The binder covers a stretch of β-sheet on its target, an ABC transporter substrate-binding protein, where hydrophobic side chains lie among charged ones. The binder itself is a 67-residue miniprotein.

Target sequence: MAIRTNFMLRAGISLLALTFAAPAFAHPHVFAEARLDVNTDGNGNVASLHHVWRFDDLFSSTVLVEFDKNQDLALDQAELDEVASVVHGSLADFNYFQLVTRDGKDVPMQAPERLIADFVDNQLIILFESKPETPLPLTGKIAFGVYDPTFYTAIDFIEDSYMTVNSLPAGCTNSVVRPDPDEAIAQNQQTLTDAFFDDPTGNDMSKIFATRLELTCSKDS

Starting binder: MDFDDRLKVIEPFDDNPYWAIFFDGIPTMLPKNPDDPEAREEAIRQLGLTEEELDELYDYLEEKYGR

Computed backbone of the complex, before any changes:
Amino acid sequence: MAIRTNFMLRAGISLLALTFAAPAFAHPHVFAEARLDVNTDGNGNVASLHHVWRFDDLFSSTVLVEFDKNQDLALDQAELDEVASVVHGSLADFNYFQLVTRDGKDVPMQAPERLIADFVDNQLIILFESKPETPLPLTGKIAFGVYDPTFYTAIDFIEDSYMTVNSLPAGCTNSVVRPDPDEAIAQNQQTLTDAFFDDPTGNDMSKIFATRLELTCSKDS
Amino acid sequence: MDFDDRLKVIEPFDDNPYWAIFFDGIPTMLPKNPDDPEAREEAIRQLGLTEEELDELYDYLEEKYGR
């Protein structure tokens, strides 16, 4: 009996470690659909980003099984809060998968104060609000996107309407840019070469292929 | 209740019976069916609303985003 108990504990730990290790590797089977809304303030700045992600069935089932303590195939609010806490902590090192640039330069973003997890039709959904660390003026060329720099999670904005700017100022236009892989490589060859030599195993190539919501604001109105 | 500056709504994915809302920056998955009593209790708790305020929120959502 003690040998079986120790084996079950070790097997349980090994299964748990395999579960976390699989999500941590660059695994091509984790897919998320995303929505991104950019909110503006009345003072000509970006106020906040609102994110909604829906994960594929396989990854969602893995999360459900891991956190469903009473095995009723549903998570109660305490279990959902635990999922949210783990996701929040896991995303912190990756800037919560955010691409935010102004004139090609990265814009620092605050860590979200709150992130929630929910399950709808057995798919994991993640929601959070993020804000720039300092005011981000609506001038020049501003880009927003969602990408995983490790290639573990593929992020997809199914339609251009999944990326929206609320209250776009009169001096701005916007478009959704879906990079052509061949054009992106050609236009970024020096950057790709430098990134490869700087970090051959973890270069940031997903950034140049990311779908982006681009704002172009010509001047202060 | 004045929702215009406090409420942001993202239409979630296809066939989703919920709105993704941000109320004063608080994210919540709010069911589109206003008559689910457990969902109503959870939304009141998460958003800090009274029952009457939640009714007003649902009326606003139906008026502006209902279809």

All structures and all shifts in binding described here are computed predictions, and none has been checked by experiment. Each candidate is compared with the parent sequence, the best design up to that point.

Q: What do Y18I and F22L do together?

A: Predicted affinity is far lower. In the parent sequence, binder Tyr18 rests on target Val120, and binder Phe22 on target His50, Phe128 and Glu129. With both rings replaced by aliphatic side chains, no reliable complex is predicted, and neither change can be singled out.

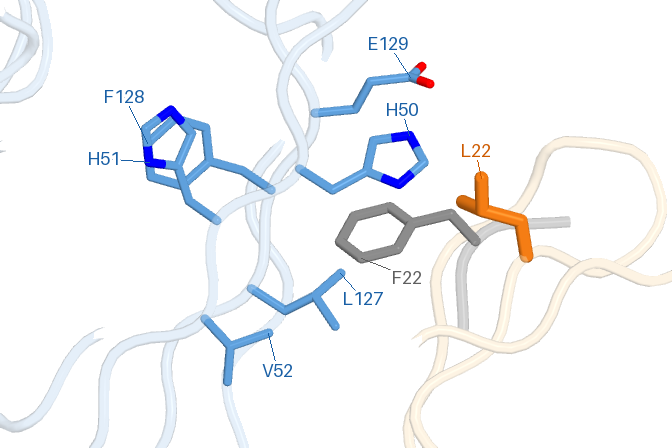
F22L near target His50, Phe128 and Glu129, with the old side chain gray, the new one orange and target residues blue. The close-ups each come from a single predicted structure, whose polar contacts are dashed; the text counts only contacts that most of the models share.

Q: What happens when E11F accompanies F22L?

A: Again predicted affinity is far lower. Binder Glu11, in a loop, normally makes a backbone hydrogen bond to target Arg35, but this candidate cannot be placed with confidence. Suspicion falls on the shared F22L, although E11F may contribute.

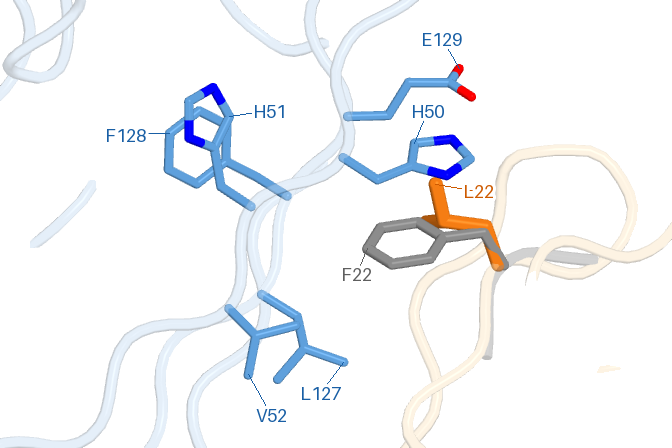
F22L, laid onto the earlier design's pose, beside target His50, Leu127 and Phe128.

Q: How does A20P fare?

A: Predicted affinity is higher, and A20P joins the parent sequence. Ala20, in the binder's second strand, sits against target Leu127. Proline only grazes target Val52 and Leu127, while binder Glu11 gains packing against target Arg35. Proline's restricted backbone may favor the bound shape.

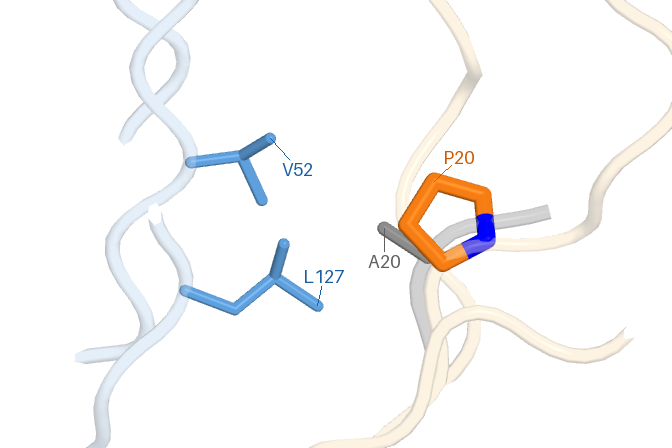
A20P beside target Val52 and Leu127.

Q: What is the effect of N16Y?

A: This candidate has lower predicted affinity. Binder loop residue Asn16 touches target Val120, and tyrosine reaches target Ile125 as well. However, binder Phe22 loses contact with target Leu127, so the added bulk may disturb the fit elsewhere.

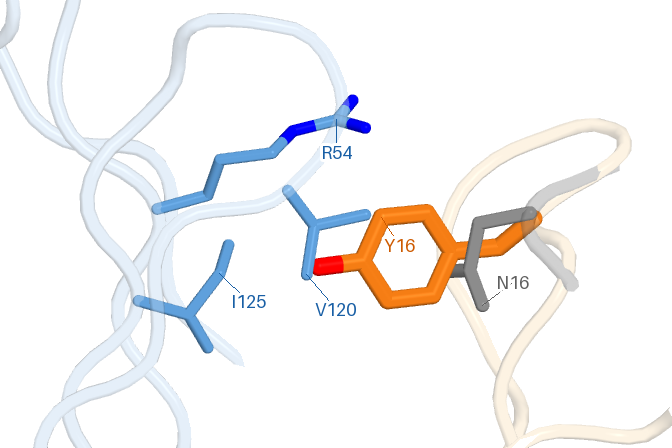
N16Y with target Arg54, Val120 and Ile125.

Q: What follows from F13Y?

A: Predicted affinity is far lower. Binder Phe13 reaches from a loop in among target Glu33, Ala34, Arg35, Val52, Trp53, Arg54 and Tyr162. Tyrosine yields no dependable bound structure, perhaps because its hydroxyl finds neither room nor a hydrogen-bond partner.

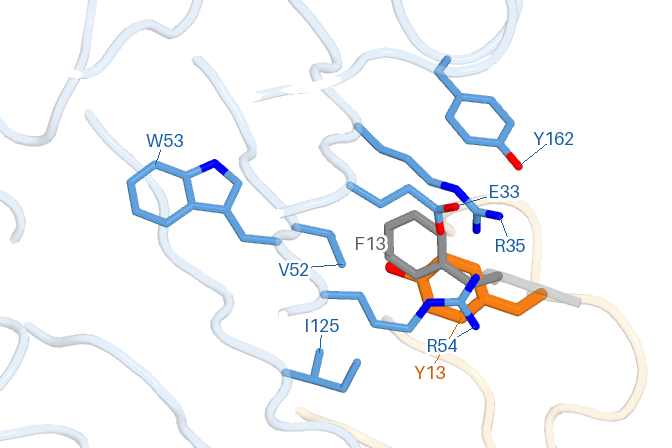
F13Y among target Glu33, Arg35, Val52, Trp53 and Arg54.

Q: What does Y18K do?

A: It gives higher predicted affinity and is carried forward. In the binder's second strand, lysine keeps tyrosine's contact with target Val120 and adds a salt bridge to target Asp118. A hydrocarbon stem with a positive tip plausibly suits this pair. Nearby contacts also shift, with binder Phe13 trading target Ala34 and Tyr162 for Ile125.

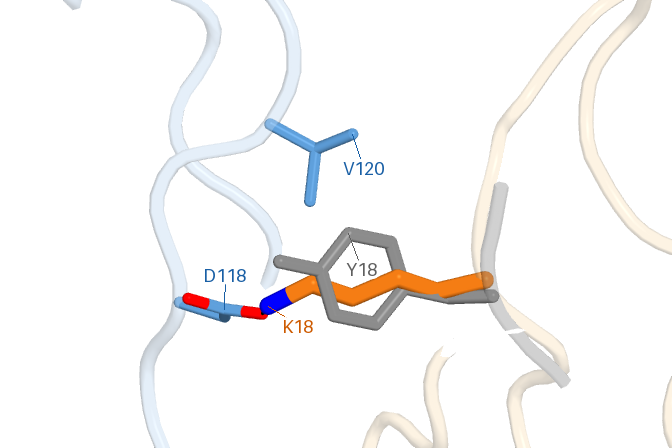
Y18K beside target Asp118 and Val120.

Q: How do D15Y and P27V fare together?

A: Predicted affinity is far lower for the pair. Binder loop residue Asp15 only brushes target Asp121, whereas Pro27, in the binder's third strand, lies against target Arg114, Ile116 and Leu127. Losing proline seems the likelier cause, but the candidate has no trustworthy pose to inspect.

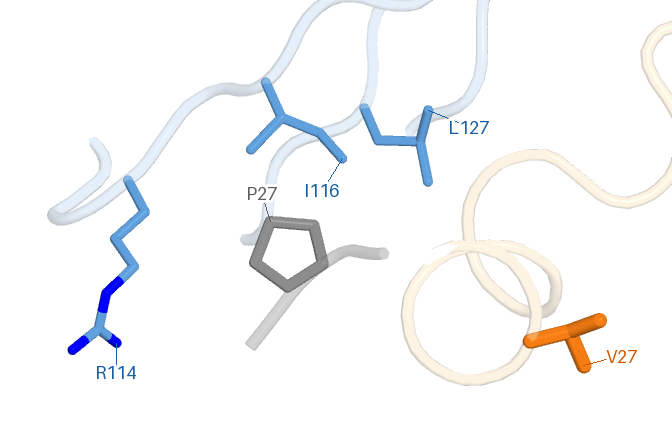
P27V, laid onto the earlier design's pose, near target Arg114, Ile116 and Leu127.

Q: What about I10V?

A: Predicted affinity is essentially unchanged, and the parent sequence stays. In the binder's first strand, valine meets target Arg35, Asp37 and Val52 just as isoleucine does, so the extra carbon appears dispensable.

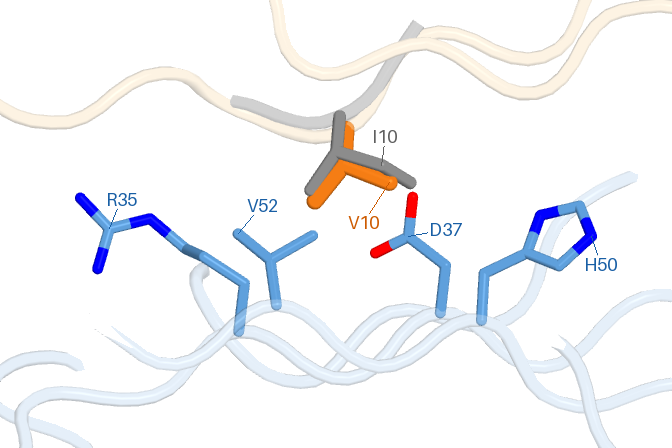
I10V with target Arg35, Asp37 and Val52.

Q: What comes of combining F13V and I26D?

A: The result is lower predicted affinity. Binder Val13 keeps target Glu33 and Arg54 and reaches Tyr162, but lacks phenylalanine's contacts with Arg35, Val52 and Ile125. Binder Asp26 forms a salt bridge to target Arg114, where isoleucine simply packs, and binder Pro27 loses that arginine. The missing ring may outweigh the new charge pair, though the effects are not separated.

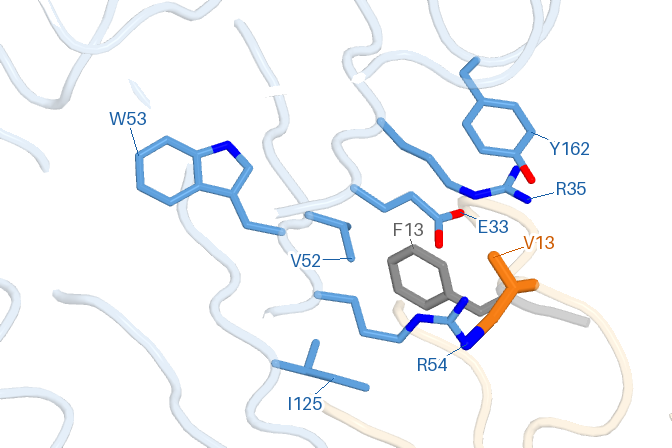
F13V among target Glu33, Arg35, Val52, Arg54 and Tyr162.

Q: How does I26L compare?

A: Predicted affinity stays about level, and the change is not kept. Leucine in the binder's third strand touches target Arg114 more lightly than isoleucine, suggesting that close packing here matters little.

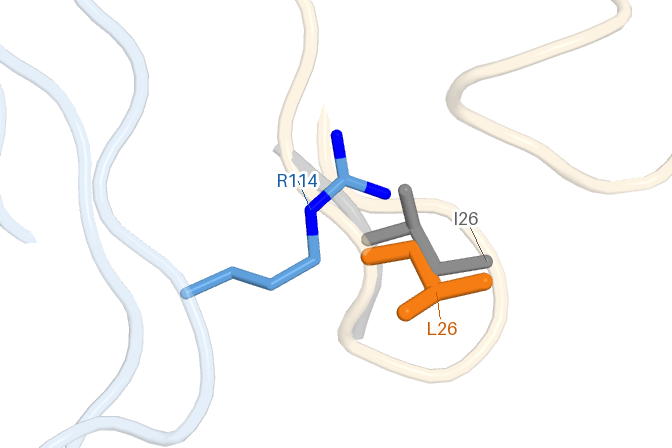
I26L beside target Arg114.

Q: What happens with R45N?

A: There is no appreciable shift in predicted affinity, so the parent sequence stands. Arg45, in the binder's first helix, only skims target Gln77 and Asp81, and asparagine makes no lasting contact. There seems little to lose here.

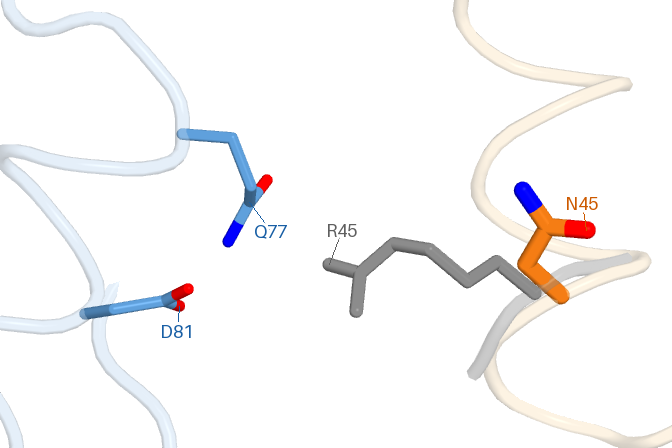
R45N near target Gln77 and Asp81.

Q: What do I10V and T28L do as a pair?

A: Predicted affinity is higher, and both enter the parent sequence. Binder Val10 still meets target Arg35, Asp37 and Val52. Leu28, in the binder's third strand, makes only glancing contact with target Ile116 and Leu127, as threonine does. Since I10V alone is neutral, T28L probably matters, by itself or with valine, but the contacts do not explain the gain.

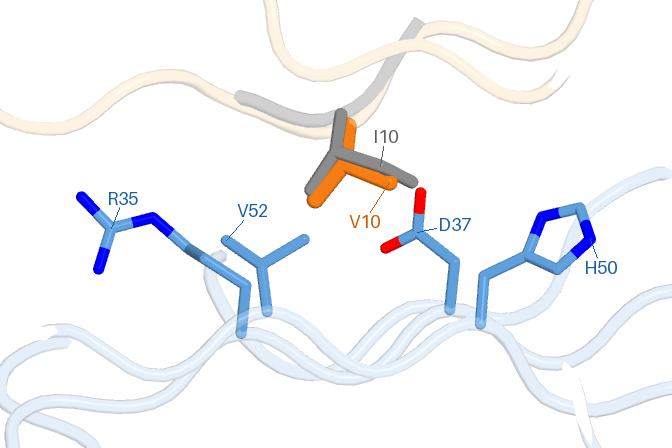
I10V facing target Arg35, Asp37, His50 and Val52.

Q: What results from P12Y with F13N?

A: Predicted affinity is lower. Binder Pro12 makes a backbone hydrogen bond to target Arg35, whereas tyrosine leans on target Arg35 and Val52. Small, polar Asn13 holds none of phenylalanine's contacts, and binder Val10 and Pro20 lose target Asp37 and Val52, respectively. A neighboring ring apparently cannot stand in for Phe13.

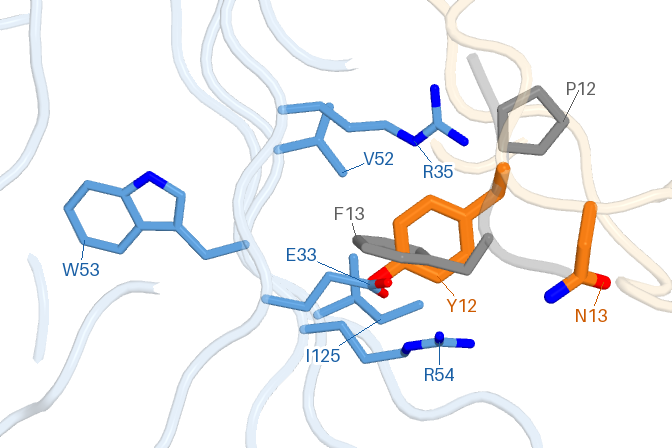
P12Y and F13N with target Arg35, Val52, Trp53 and Arg54.

Q: What does F22L do alone?

A: It leaves predicted affinity far lower. Phe22, in the binder's second strand, spans target His50, Leu127, Phe128 and Glu129, while leucine gives no credible bound arrangement. This patch probably needs a broad, flat ring, which could also account for the earlier F22L candidates.

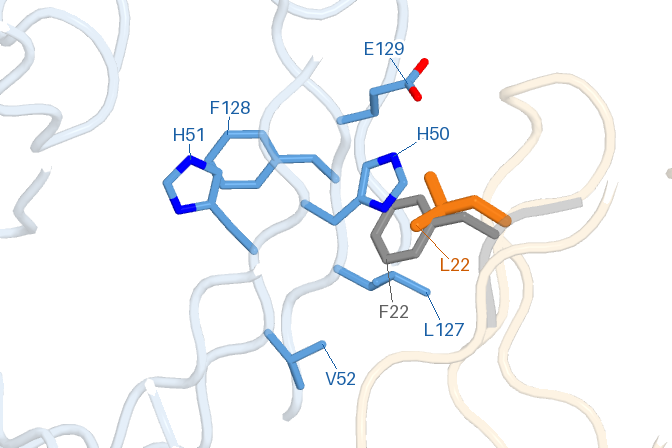
F22L beside target His50, Leu127, Phe128 and Glu129.

Q: And P27V alone?

A: Predicted affinity is much lower. Binder Val27 retains target Ile116 and Leu127 but loses Arg114, and binder Glu42 parts from target Gln77. As valine is also hydrophobic, proline's shape or backbone constraint is probably what counts.

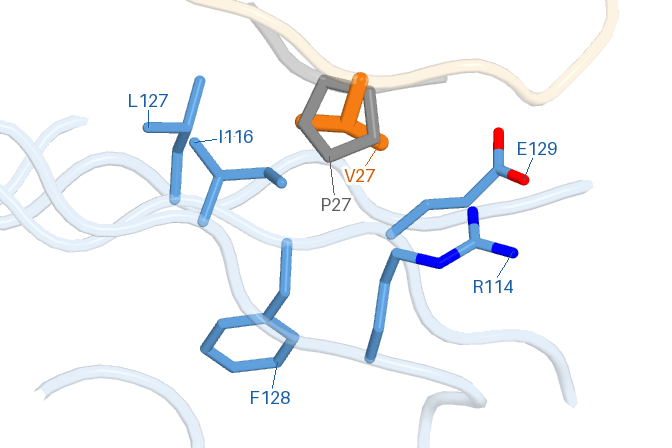
P27V with target Arg114, Ile116 and Leu127.

Q: How do F22Y and L28W fare together?

A: Predicted affinity is about the same, and neither is kept. Binder Tyr22 preserves phenylalanine's contacts and adds hydrogen bonds to the backbone of target His51 and Phe128. Binder Trp28 packs against target Gln77 and Ile116, where leucine hardly reaches the target. The cost of stripping water from polar groups may offset the new contacts, or the changes may cancel.

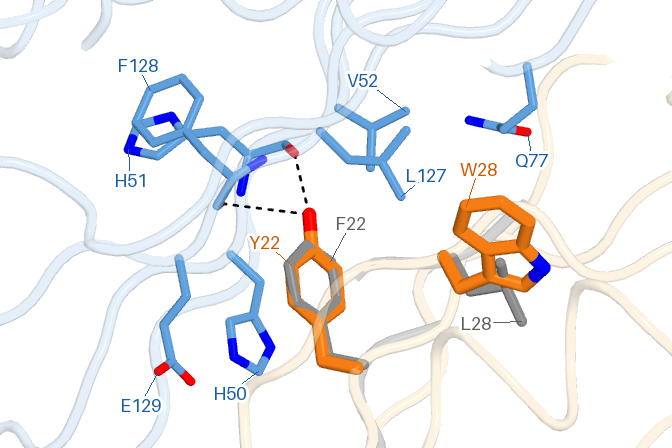
F22Y and L28W with target His50, His51, Gln77 and Phe128.

The best design carries I10V, Y18K, A20P and T28L. Its predicted affinity is far higher than the starting binder's, and its interface is modelled with confidence.

Final binder: MDFDDRLKVVEPFDDNPKWPIFFDGIPLMLPKNPDDPEAREEAIRQLGLTEEELDELYDYLEEKYGR

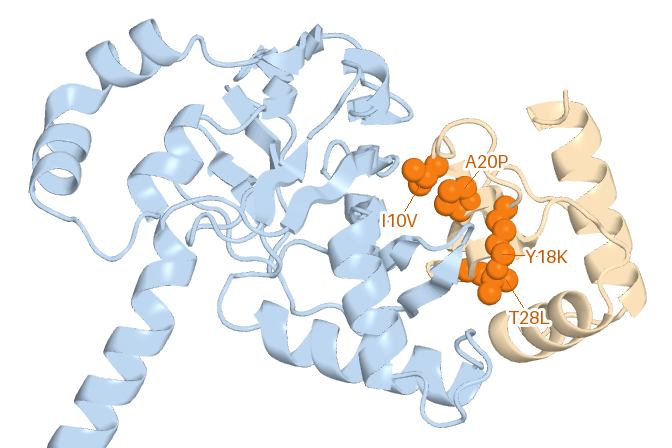
The whole final complex, with the target pale blue, the binder pale orange and side chains that differ from the start as orange spheres.

For this target, the predictions favor a binder anchored by Phe13 near target Val52 and Arg54, an aromatic ring at position 22 near target His50 and Phe128, and Pro27 against target Arg114, Ile116 and Leu127. They also favor lysine at binder position 18 opposite target Asp118, proline at 20, and leucine at 28 alongside valine at 10. The favored design retains backbone hydrogen bonds from binder Glu11 and Pro12 to target Arg35.

Binder positions 10, 26 and 45 appear more tolerant. The predictions argue against leucine at 22, valine at 27, and tyrosine at 13 or 16, and probably against smaller side chains at 13. Extra contacts alone do not ensure higher predicted affinity, especially when an anchor loses packing.